Antibody substitutions against a stress-response A/B barrel protein

The binder covers a mostly helical surface, edged by loops, where acidic side chains and histidines lie among hydrophobic ones. This surface belongs to a stress-response A/B barrel domain-containing protein from leotiomyceta, and the binder is an antibody Fv. All structures and binding outcomes here are predictions, with no experimental measurements behind them.

Target, possibly one domain of the protein: MTVVHIVLFKFRPDVDESHRKTFVKELKALKSLSCVKDQRLVVGGPSITDPIERSKGYQIALLSFHQDPAALAEYQASSEHHRQVTV

Starting binder: VH: EVQLVESGGVLVKPGGSLKLSCAASGFTFNNYWMSWVRQTPEKRLEWVATINSDGSKTYYTDDVKGRFTVSRDNARNNLFLQMSHLRSEDTGIYYCSRQTSLGAFEFWGRGTTLTVSS VL: DIQMTQSPTSLSVSVGETVTITCRISENIRILVAWYQQKEGKSPQLLVYANDLQLDGVPSRFSGSGSGTQYSLKINSLQSEDFGNYYCQHDRNGLSTFGGGTKVEIK

The two are predicted to dock like this:
Amino acid sequence: MTVVHIVLFKFRPDVDESHRKTFVKELKALKSLSCVKDQRLVVGGPSITDPIERSKGYQIALLSFHQDPAALAEYQASSEHHRQVTV
Amino acid sequence: EVQLVESGGVLVKPGGSLKLSCAASGFTFNNYWMSWVRQTPEKRLEWVATINSDGSKTYYTDDVKGRFTVSRDNARNNLFLQMSHLRSEDTGIYYCSRQTSLGAFEFWGRGTTLTVSS
Amino acid sequence: DIQMTQSPTSLSVSVGETVTITCRISENIRILVAWYQQKEGKSPQLLVYANDLQLDGVPSRFSGSGSGTQYSLKINSLQSEDFGNYYCQHDRNGLSTFGGGTKVEIK
């Protein structure tokens, strides 16, 4: 059964617009990992929620699809995933 | 503005030990994964070691496991490579590099040269 | 444990030609490939990563592509400043591998 994975991101205050754009570009590239089913990975944002506190300040969403729980575990254990974690 | 400056490369006899250093400036050092990459006299590039942002995870090419240790001092913006049991095939230029979040080597220092010879 | 085989080992080309450098991997698995240029006496420089993400400031004549077992760097209308060595690389789960390199000479 296909597993759907959802991650919400906030940027630290010291992250400028250029770094935010690079972060999003690099997130989208994760679709190319083999543990992502059919390259189905999408990135939404920036948030249009106003005031942003209604969504607890999160600005970016990632949605990815994985063949099974083992593929998701591979994705989450990957160094690419670990590098993407920002709070 | 990003600068990476390696140092410590010298001539060492086989079996010897040496510690390389890399001084980083122009960016928030503890936000990035850092790596050592070496270039052989034949111009091949070989990845050596990687350390994550807080130093809790390290990664090594098989050839250097048990002989090399990568570490970092985030308070002083330094990356280190402790090498022991050096072999002639460890000879090369050692580069310090900052990774992108996708594991590419975006910034490189000028390198420091290690020669392992009798 | 993914090996990268880079070809050709060398090229001798004229200014204005289009060249393609290829890396093949030992497994049929999607990976993220980066490409580097090293000019004589200099450190390597990243050109393209994640297969097709071009770094800011890199001329548009450099482009990357590929999927499955084959990944390529294309140089359209090669210029005299493009000579040097080119390397592919990938990182998977923190373990990184380079291709053997391609020397590009301009005549």

Binder residues carry HC (heavy chain) or LC (light chain), and residues without a prefix are the target's. Numbering is sequential along each chain, not by an antibody scheme. Each variant is made from, and compared with, the best design so far, called the reference.

1. Problem: Does LC G94S improve binding over the starting reference? Solution: No, predicted binding is about on a par. In CDR-L3, the glycine backbone hydrogen-bonds to S79, whereas serine only grazes A77 and H81. Bonds from HC N31 to R12 and from the HC S101 backbone to E26 also disappear, apparently at little cost. Glycine stays.

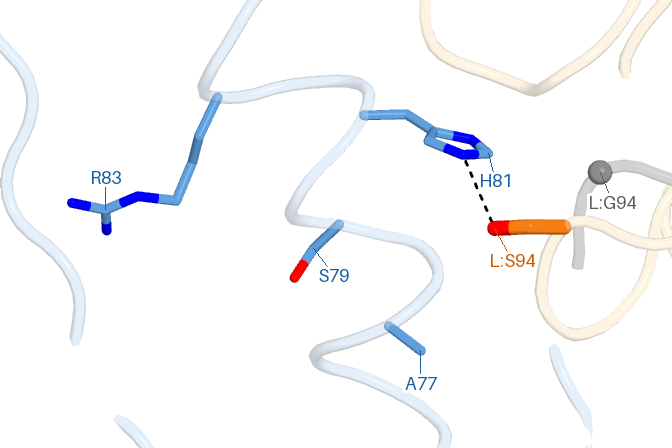
LC G94S near A77, S79, H81 and R83, with the old side chain in gray, the new one in orange and target residues in blue. In every panel, a dashed line is a polar contact in that particular model; the text counts only contacts that most of the models share.

2. Problem: Does HC L102F + LC L53F disrupt association with the target? Solution: Yes, modelled association is severely disrupted. HC L102 in CDR-H3 rests against E26 and L30, and LC L53 in CDR-L2 against K25. The rings may be too bulky, but the variant cannot be placed reliably, and neither substitution can be blamed alone. Both leucines stay.

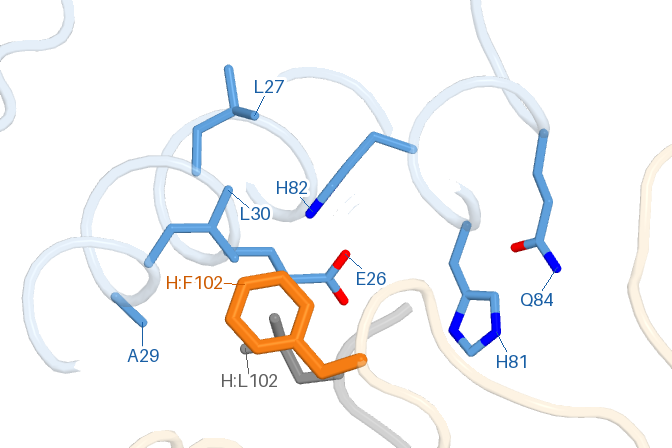
HC L102F with E26, L30, H81 and H82.

3. Problem: Does LC R30N make this a weaker binder? Solution: No, it is predicted to be a stronger one. The CDR-L1 arginine hydrogen-bonds to the backbone of S32, L33 and V36. Asparagine keeps the S32 bond, lies against L33 and S34, and bonds to S34 through its own backbone. The binder also shifts: HC W33 leaves R83 for Q84, HC Q99 loses R83, and HC Y32 bonds to H19. The gain may owe as much to this repositioning as to the local bonds. This variant becomes the reference.

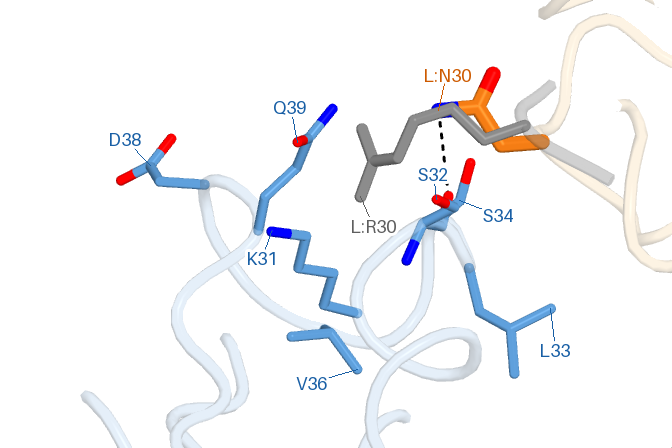
LC R30N with S32, L33, S34 and V36.

4. Problem: Is the LC N93H variant a tighter or a looser binder than the reference? Solution: Tighter, by prediction. This CDR-L3 position keeps its hydrogen bond to E74 and its contact with A77, and now packs against E74 too. The ring plausibly adds contact surface while remaining a polar partner for the carboxylate. The substitution is carried forward.

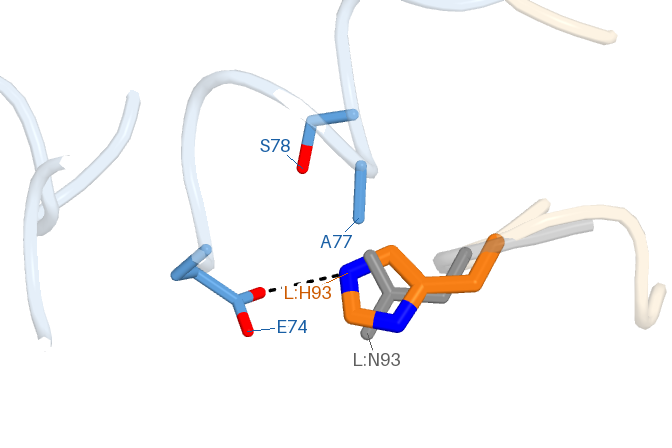
LC N93H with E74, A77 and S78.

5. Problem: What would you expect HC N31Y to do to binding strength, if anything? Solution: Probably next to nothing. The CDR-H1 asparagine bonds to R12, touches V85 and uses its backbone to bond to Q84. Tyrosine leans on R12 and V85 and bonds to D14, while LC L53 regains contact with K25. The trade seems roughly even, and the reference stands.

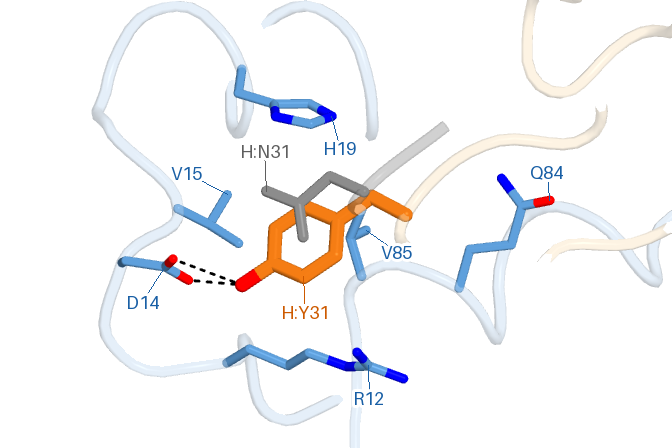
HC N31Y with R12, D14, Q84 and V85.

6. Problem: Evaluate LC L32R against the reference. Solution: It probably underperforms by a wide margin. The CDR-L1 leucine makes a hydrophobic contact with L33, which arginine gives up for a hydrogen bond to the S78 backbone. That bond likely cannot repay the cost of putting a charge beside a nonpolar patch. Leucine stays.

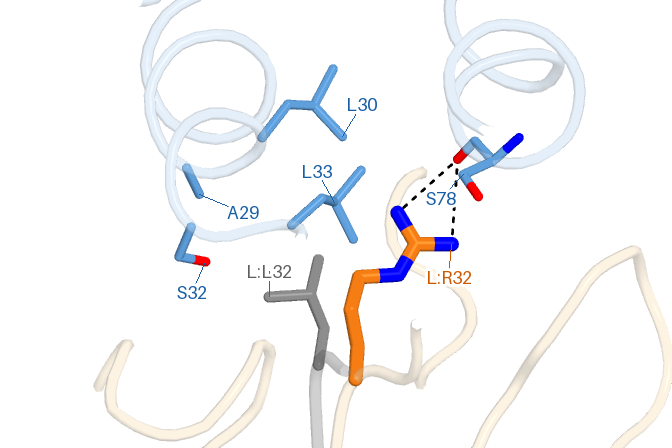
LC L32R with A29, L30, L33 and S78.

7. Problem: Compared with the reference, does HC K57N improve binding? Solution: No, predicted binding declines. The CDR-H2 lysine lies along E80 and forms a salt bridge with it. Asparagine, shorter and neutral, has no lasting contact with the target, so the lost charge pair is the likely cause. Lysine stays.

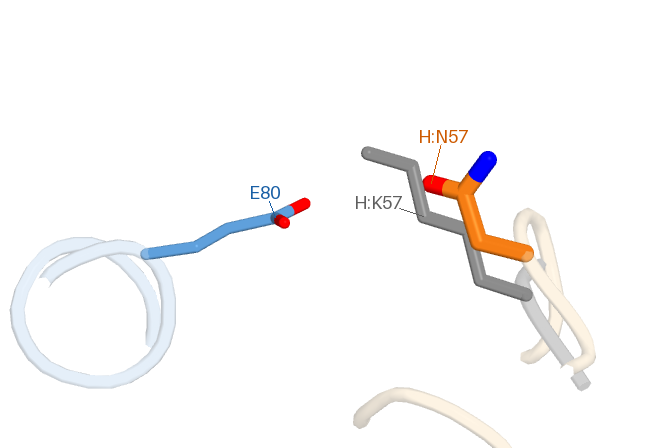
HC K57N with E80.

8. Problem: Does HC S101L + LC N30R disrupt association? Solution: No, computed association is promoted. In CDR-H3, leucine gives up serine's side-chain bonds to E26 and H82, keeps the backbone bond to E26, and nestles among H19, F23, E26, H81, H82 and V85. The restored CDR-L1 arginine adds a bond to the L33 backbone. Elsewhere, HC T28 meets D16, HC N31 trades R12 for the D14 and D16 backbones, and HC Y32 loses its bond to H19. Filling a partly hydrophobic pocket is an appealing explanation, but the credit cannot be divided between the substitutions. Both enter the reference.

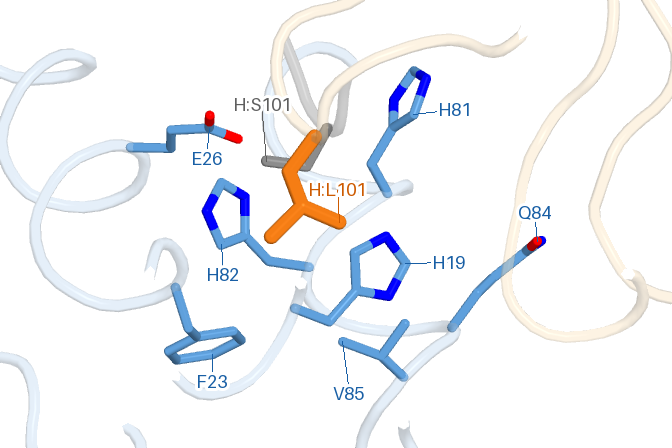
HC S101L with H19, F23, E26, H81, H82 and V85.

9. Problem: Does HC W33H make this a weaker binder? Solution: Yes, it is predicted to be far weaker. The CDR-H1 tryptophan covers E80, H81 and Q84 and hydrogen-bonds to Q84. Histidine retains E80 and H81, bonding to the latter, but loses Q84, and contacts of HC T28 and HC N31 around D14 and D16 fall away. The larger ring may be needed to seat this loop. Tryptophan stays.

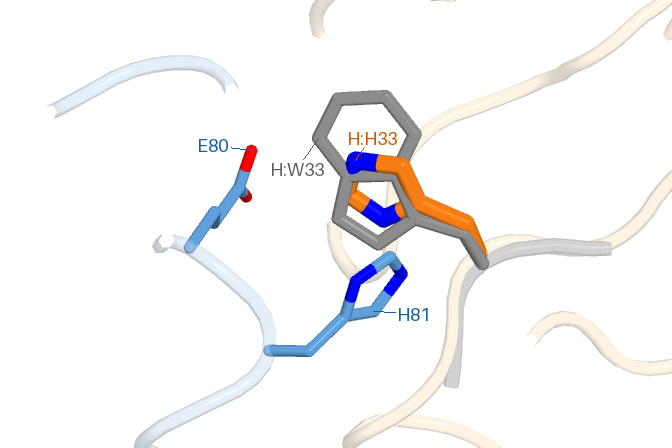
HC W33H with E80 and H81, the old binder overlaid on the new pose.

10. Problem: Does the LC R92Y variant bind more tightly or more loosely than the reference? Solution: More loosely, as modelled. Tyrosine in CDR-L3 touches E74 and hydrogen-bonds to it, but arginine's salt bridge is gone, as are CDR-H1 bonds to D16. A positive charge appears to serve here better than a neutral donor. Arginine stays.

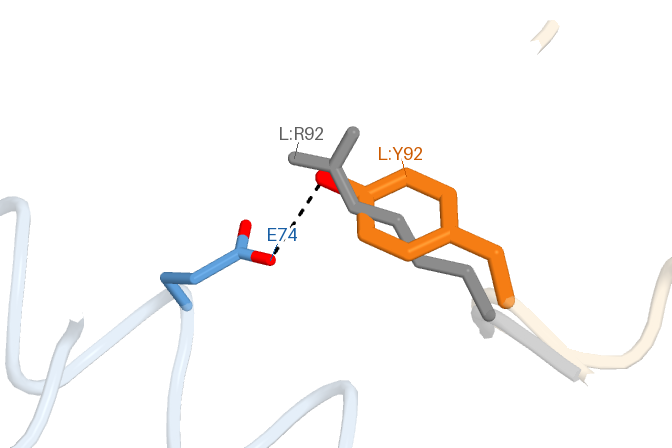
LC R92Y with E74.

11. Problem: How would you expect HC L101I to affect binding strength, if at all? Solution: It probably weakens it greatly. Isoleucine keeps F23 and the backbone bond to E26, but exchanges H19, H81, H82 and V85 for E80, R83 and Q84 as the binder moves. These side chains are isomers, so shape is the likely issue: branching next to the backbone may fit the pocket poorly. Leucine stays.

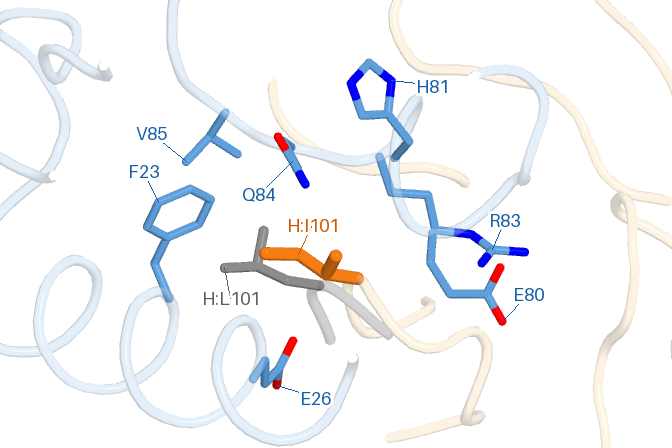
HC L101I with F23, E26, E80, R83 and Q84.

12. Problem: Evaluate how HC L101V compares with the reference. Solution: It probably falls far short. Leucine reaches across the pocket from F23 to V85, but the valine variant has no dependable bound structure, so its contacts cannot explain the result. Valine is shorter and branches as isoleucine does, which is consistent with a shape requirement. The reference stands.

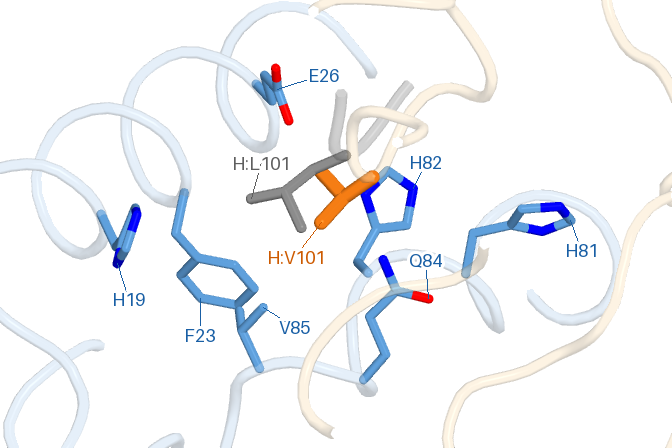
HC L101V with H19, F23, H81, H82 and V85.

13. Problem: Does HC N30Q + HC L101R improve binding? Solution: No, predicted binding declines sharply. HC N30 in CDR-H1 only brushes D14, and glutamine finds no steady partner. Arginine keeps F23, H81 and H82 and forms a salt bridge with E26, but loses H19 and V85, and CDR-H1 contacts around D14 and D16 go too. Burying a long, charged side chain may be costly, though the pair does not isolate that effect. Neither is kept.

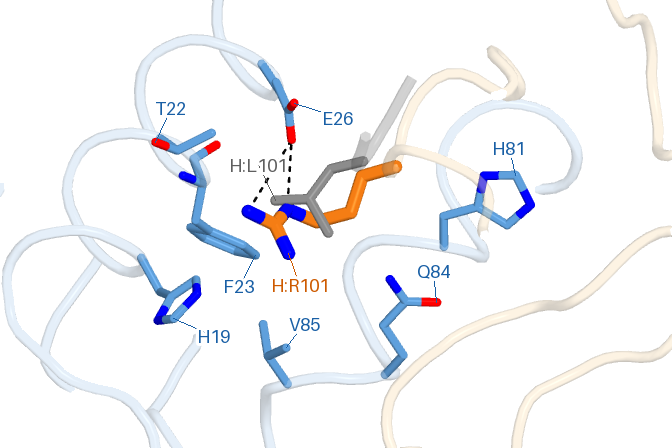
HC L101R with H19, F23, E26, H81 and V85.

14. Problem: Does LC L53R disrupt association? Solution: Yes, a large disruption is predicted. The CDR-L2 leucine sits against K25, so arginine could bring like charges together. This remains a guess, because no trustworthy arrangement of the complex emerges. Leucine stays.

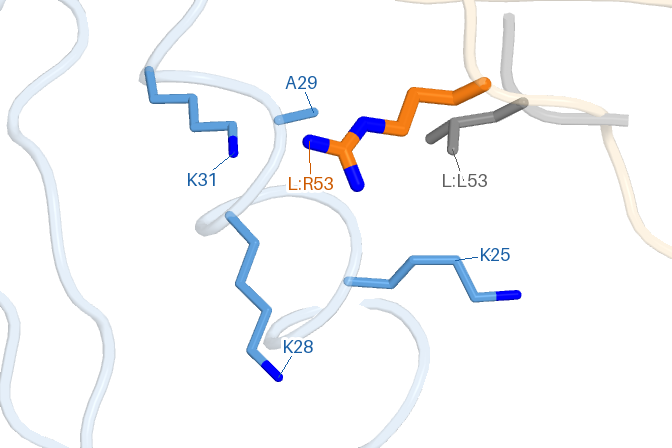
LC L53R with K25, K28, A29 and K31.

15. Problem: Does HC Q99N + HC L101N make this a weaker binder? Solution: Yes, computed binding is much weaker. HC Q99 in CDR-H3 hydrogen-bonds to H81, while the shorter asparagine scarcely reaches H81 or Q84. HC N101 bonds to E26, H82 and Q84 but loses leucine's packing against H19, F23, H81 and V85. Polar bonds seem a poor exchange for that packing, although either substitution could contribute. Neither is kept.

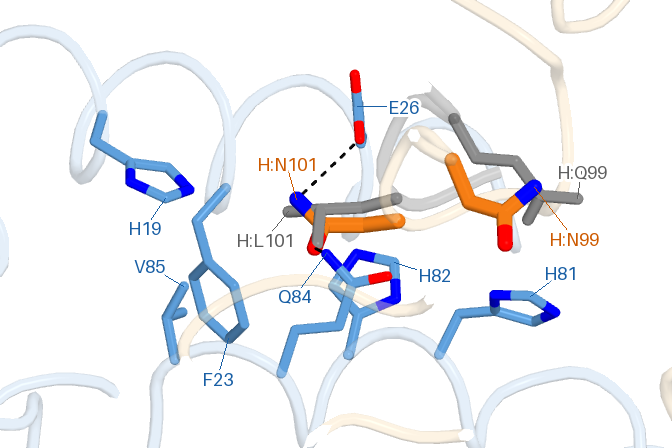
HC Q99N + HC L101N with F23, E26, H81, H82 and Q84.

16. Problem: Is the LC Y49D variant a tighter or a looser binder than the reference? Solution: Far looser, by prediction. This framework tyrosine rests on E26 and hydrogen-bonds to it. Aspartate removes the ring and may repel the glutamate, though the variant's placement is too uncertain to show this. Tyrosine stays.

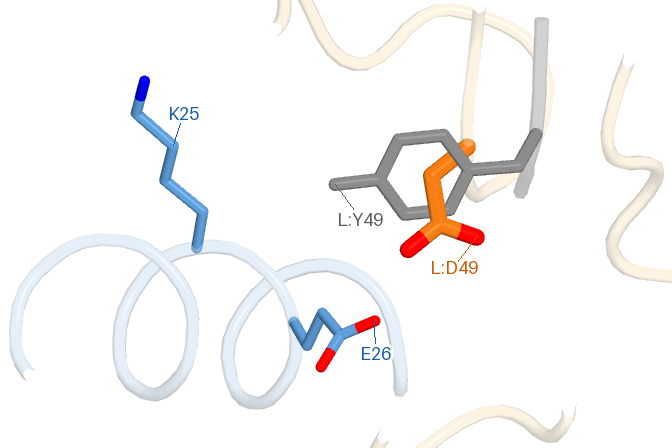
LC Y49D with K25 and E26.

17. Problem: What would you expect HC Y32S + LC L32F to do to binding strength? Solution: Probably weaken it greatly. HC Y32 in CDR-H1 bonds to D16 and lies against D16 and H19, whereas serine holds no steady contact. Phenylalanine in CDR-L1 keeps L33 and spreads onto A29 and S32. The binder shifts, bringing HC W33 onto R83 and taking HC T28 off D16. Lost tyrosine contacts, added bulk or both may be responsible. Neither substitution is kept.

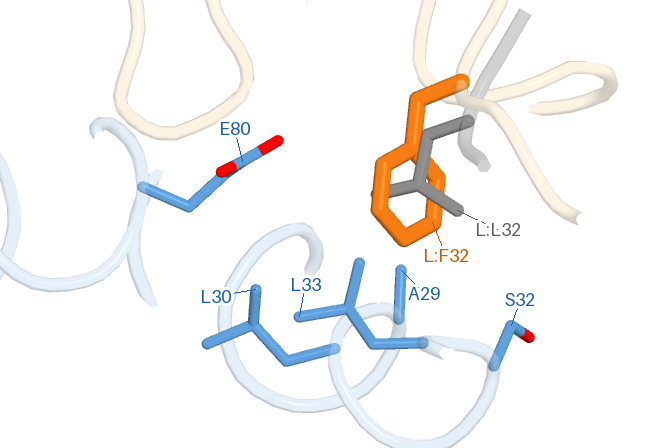
LC L32F with A29, L30, S32 and L33.

The best design is variant 8, which differs from the start by HC S101L + LC N93H, since LC R30 is restored. It is predicted to bind far better than the starting design, and its interface is modelled with confidence.

Final binder: VH: EVQLVESGGVLVKPGGSLKLSCAASGFTFNNYWMSWVRQTPEKRLEWVATINSDGSKTYYTDDVKGRFTVSRDNARNNLFLQMSHLRSEDTGIYYCSRQTLLGAFEFWGRGTTLTVSS VL: DIQMTQSPTSLSVSVGETVTITCRISENIRILVAWYQQKEGKSPQLLVYANDLQLDGVPSRFSGSGSGTQYSLKINSLQSEDFGNYYCQHDRHGLSTFGGGTKVEIK

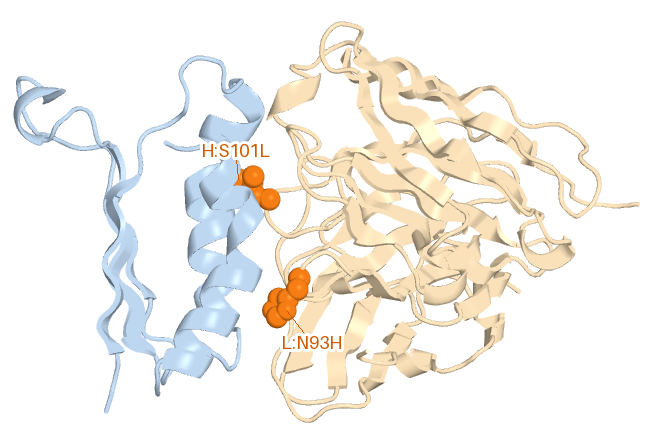
The whole final complex, with the target in pale blue, the binder in pale orange and side chains that differ from the start as orange spheres.

For this target, the predictions favor leucine at HC 101, in the pocket lined by H19, F23, E26, H81, H82 and V85, and a broad tryptophan ring at HC 33 across E80, H81 and Q84. They favor positive partners for the acids, HC K57 for E80 and LC R92 for E74, with histidine at LC 93 also engaging E74. LC L32 on L33, LC L53 on K25 and LC Y49 on E26 are worth preserving. So, probably, are HC Y32, HC Q99 and HC L102, although these are changed only in pairs. LC 94 tolerates serine and HC 31 tyrosine, while LC 30 can bond to the backbone around S32 as either asparagine or arginine.

The predictions disfavor isoleucine and valine at HC 101 and, less certainly, arginine and asparagine there. They also argue against histidine's smaller ring at HC 33, neutral replacements for the salt-bridging residues, arginine at LC 32 or LC 53, and an acid at LC 49, facing E26.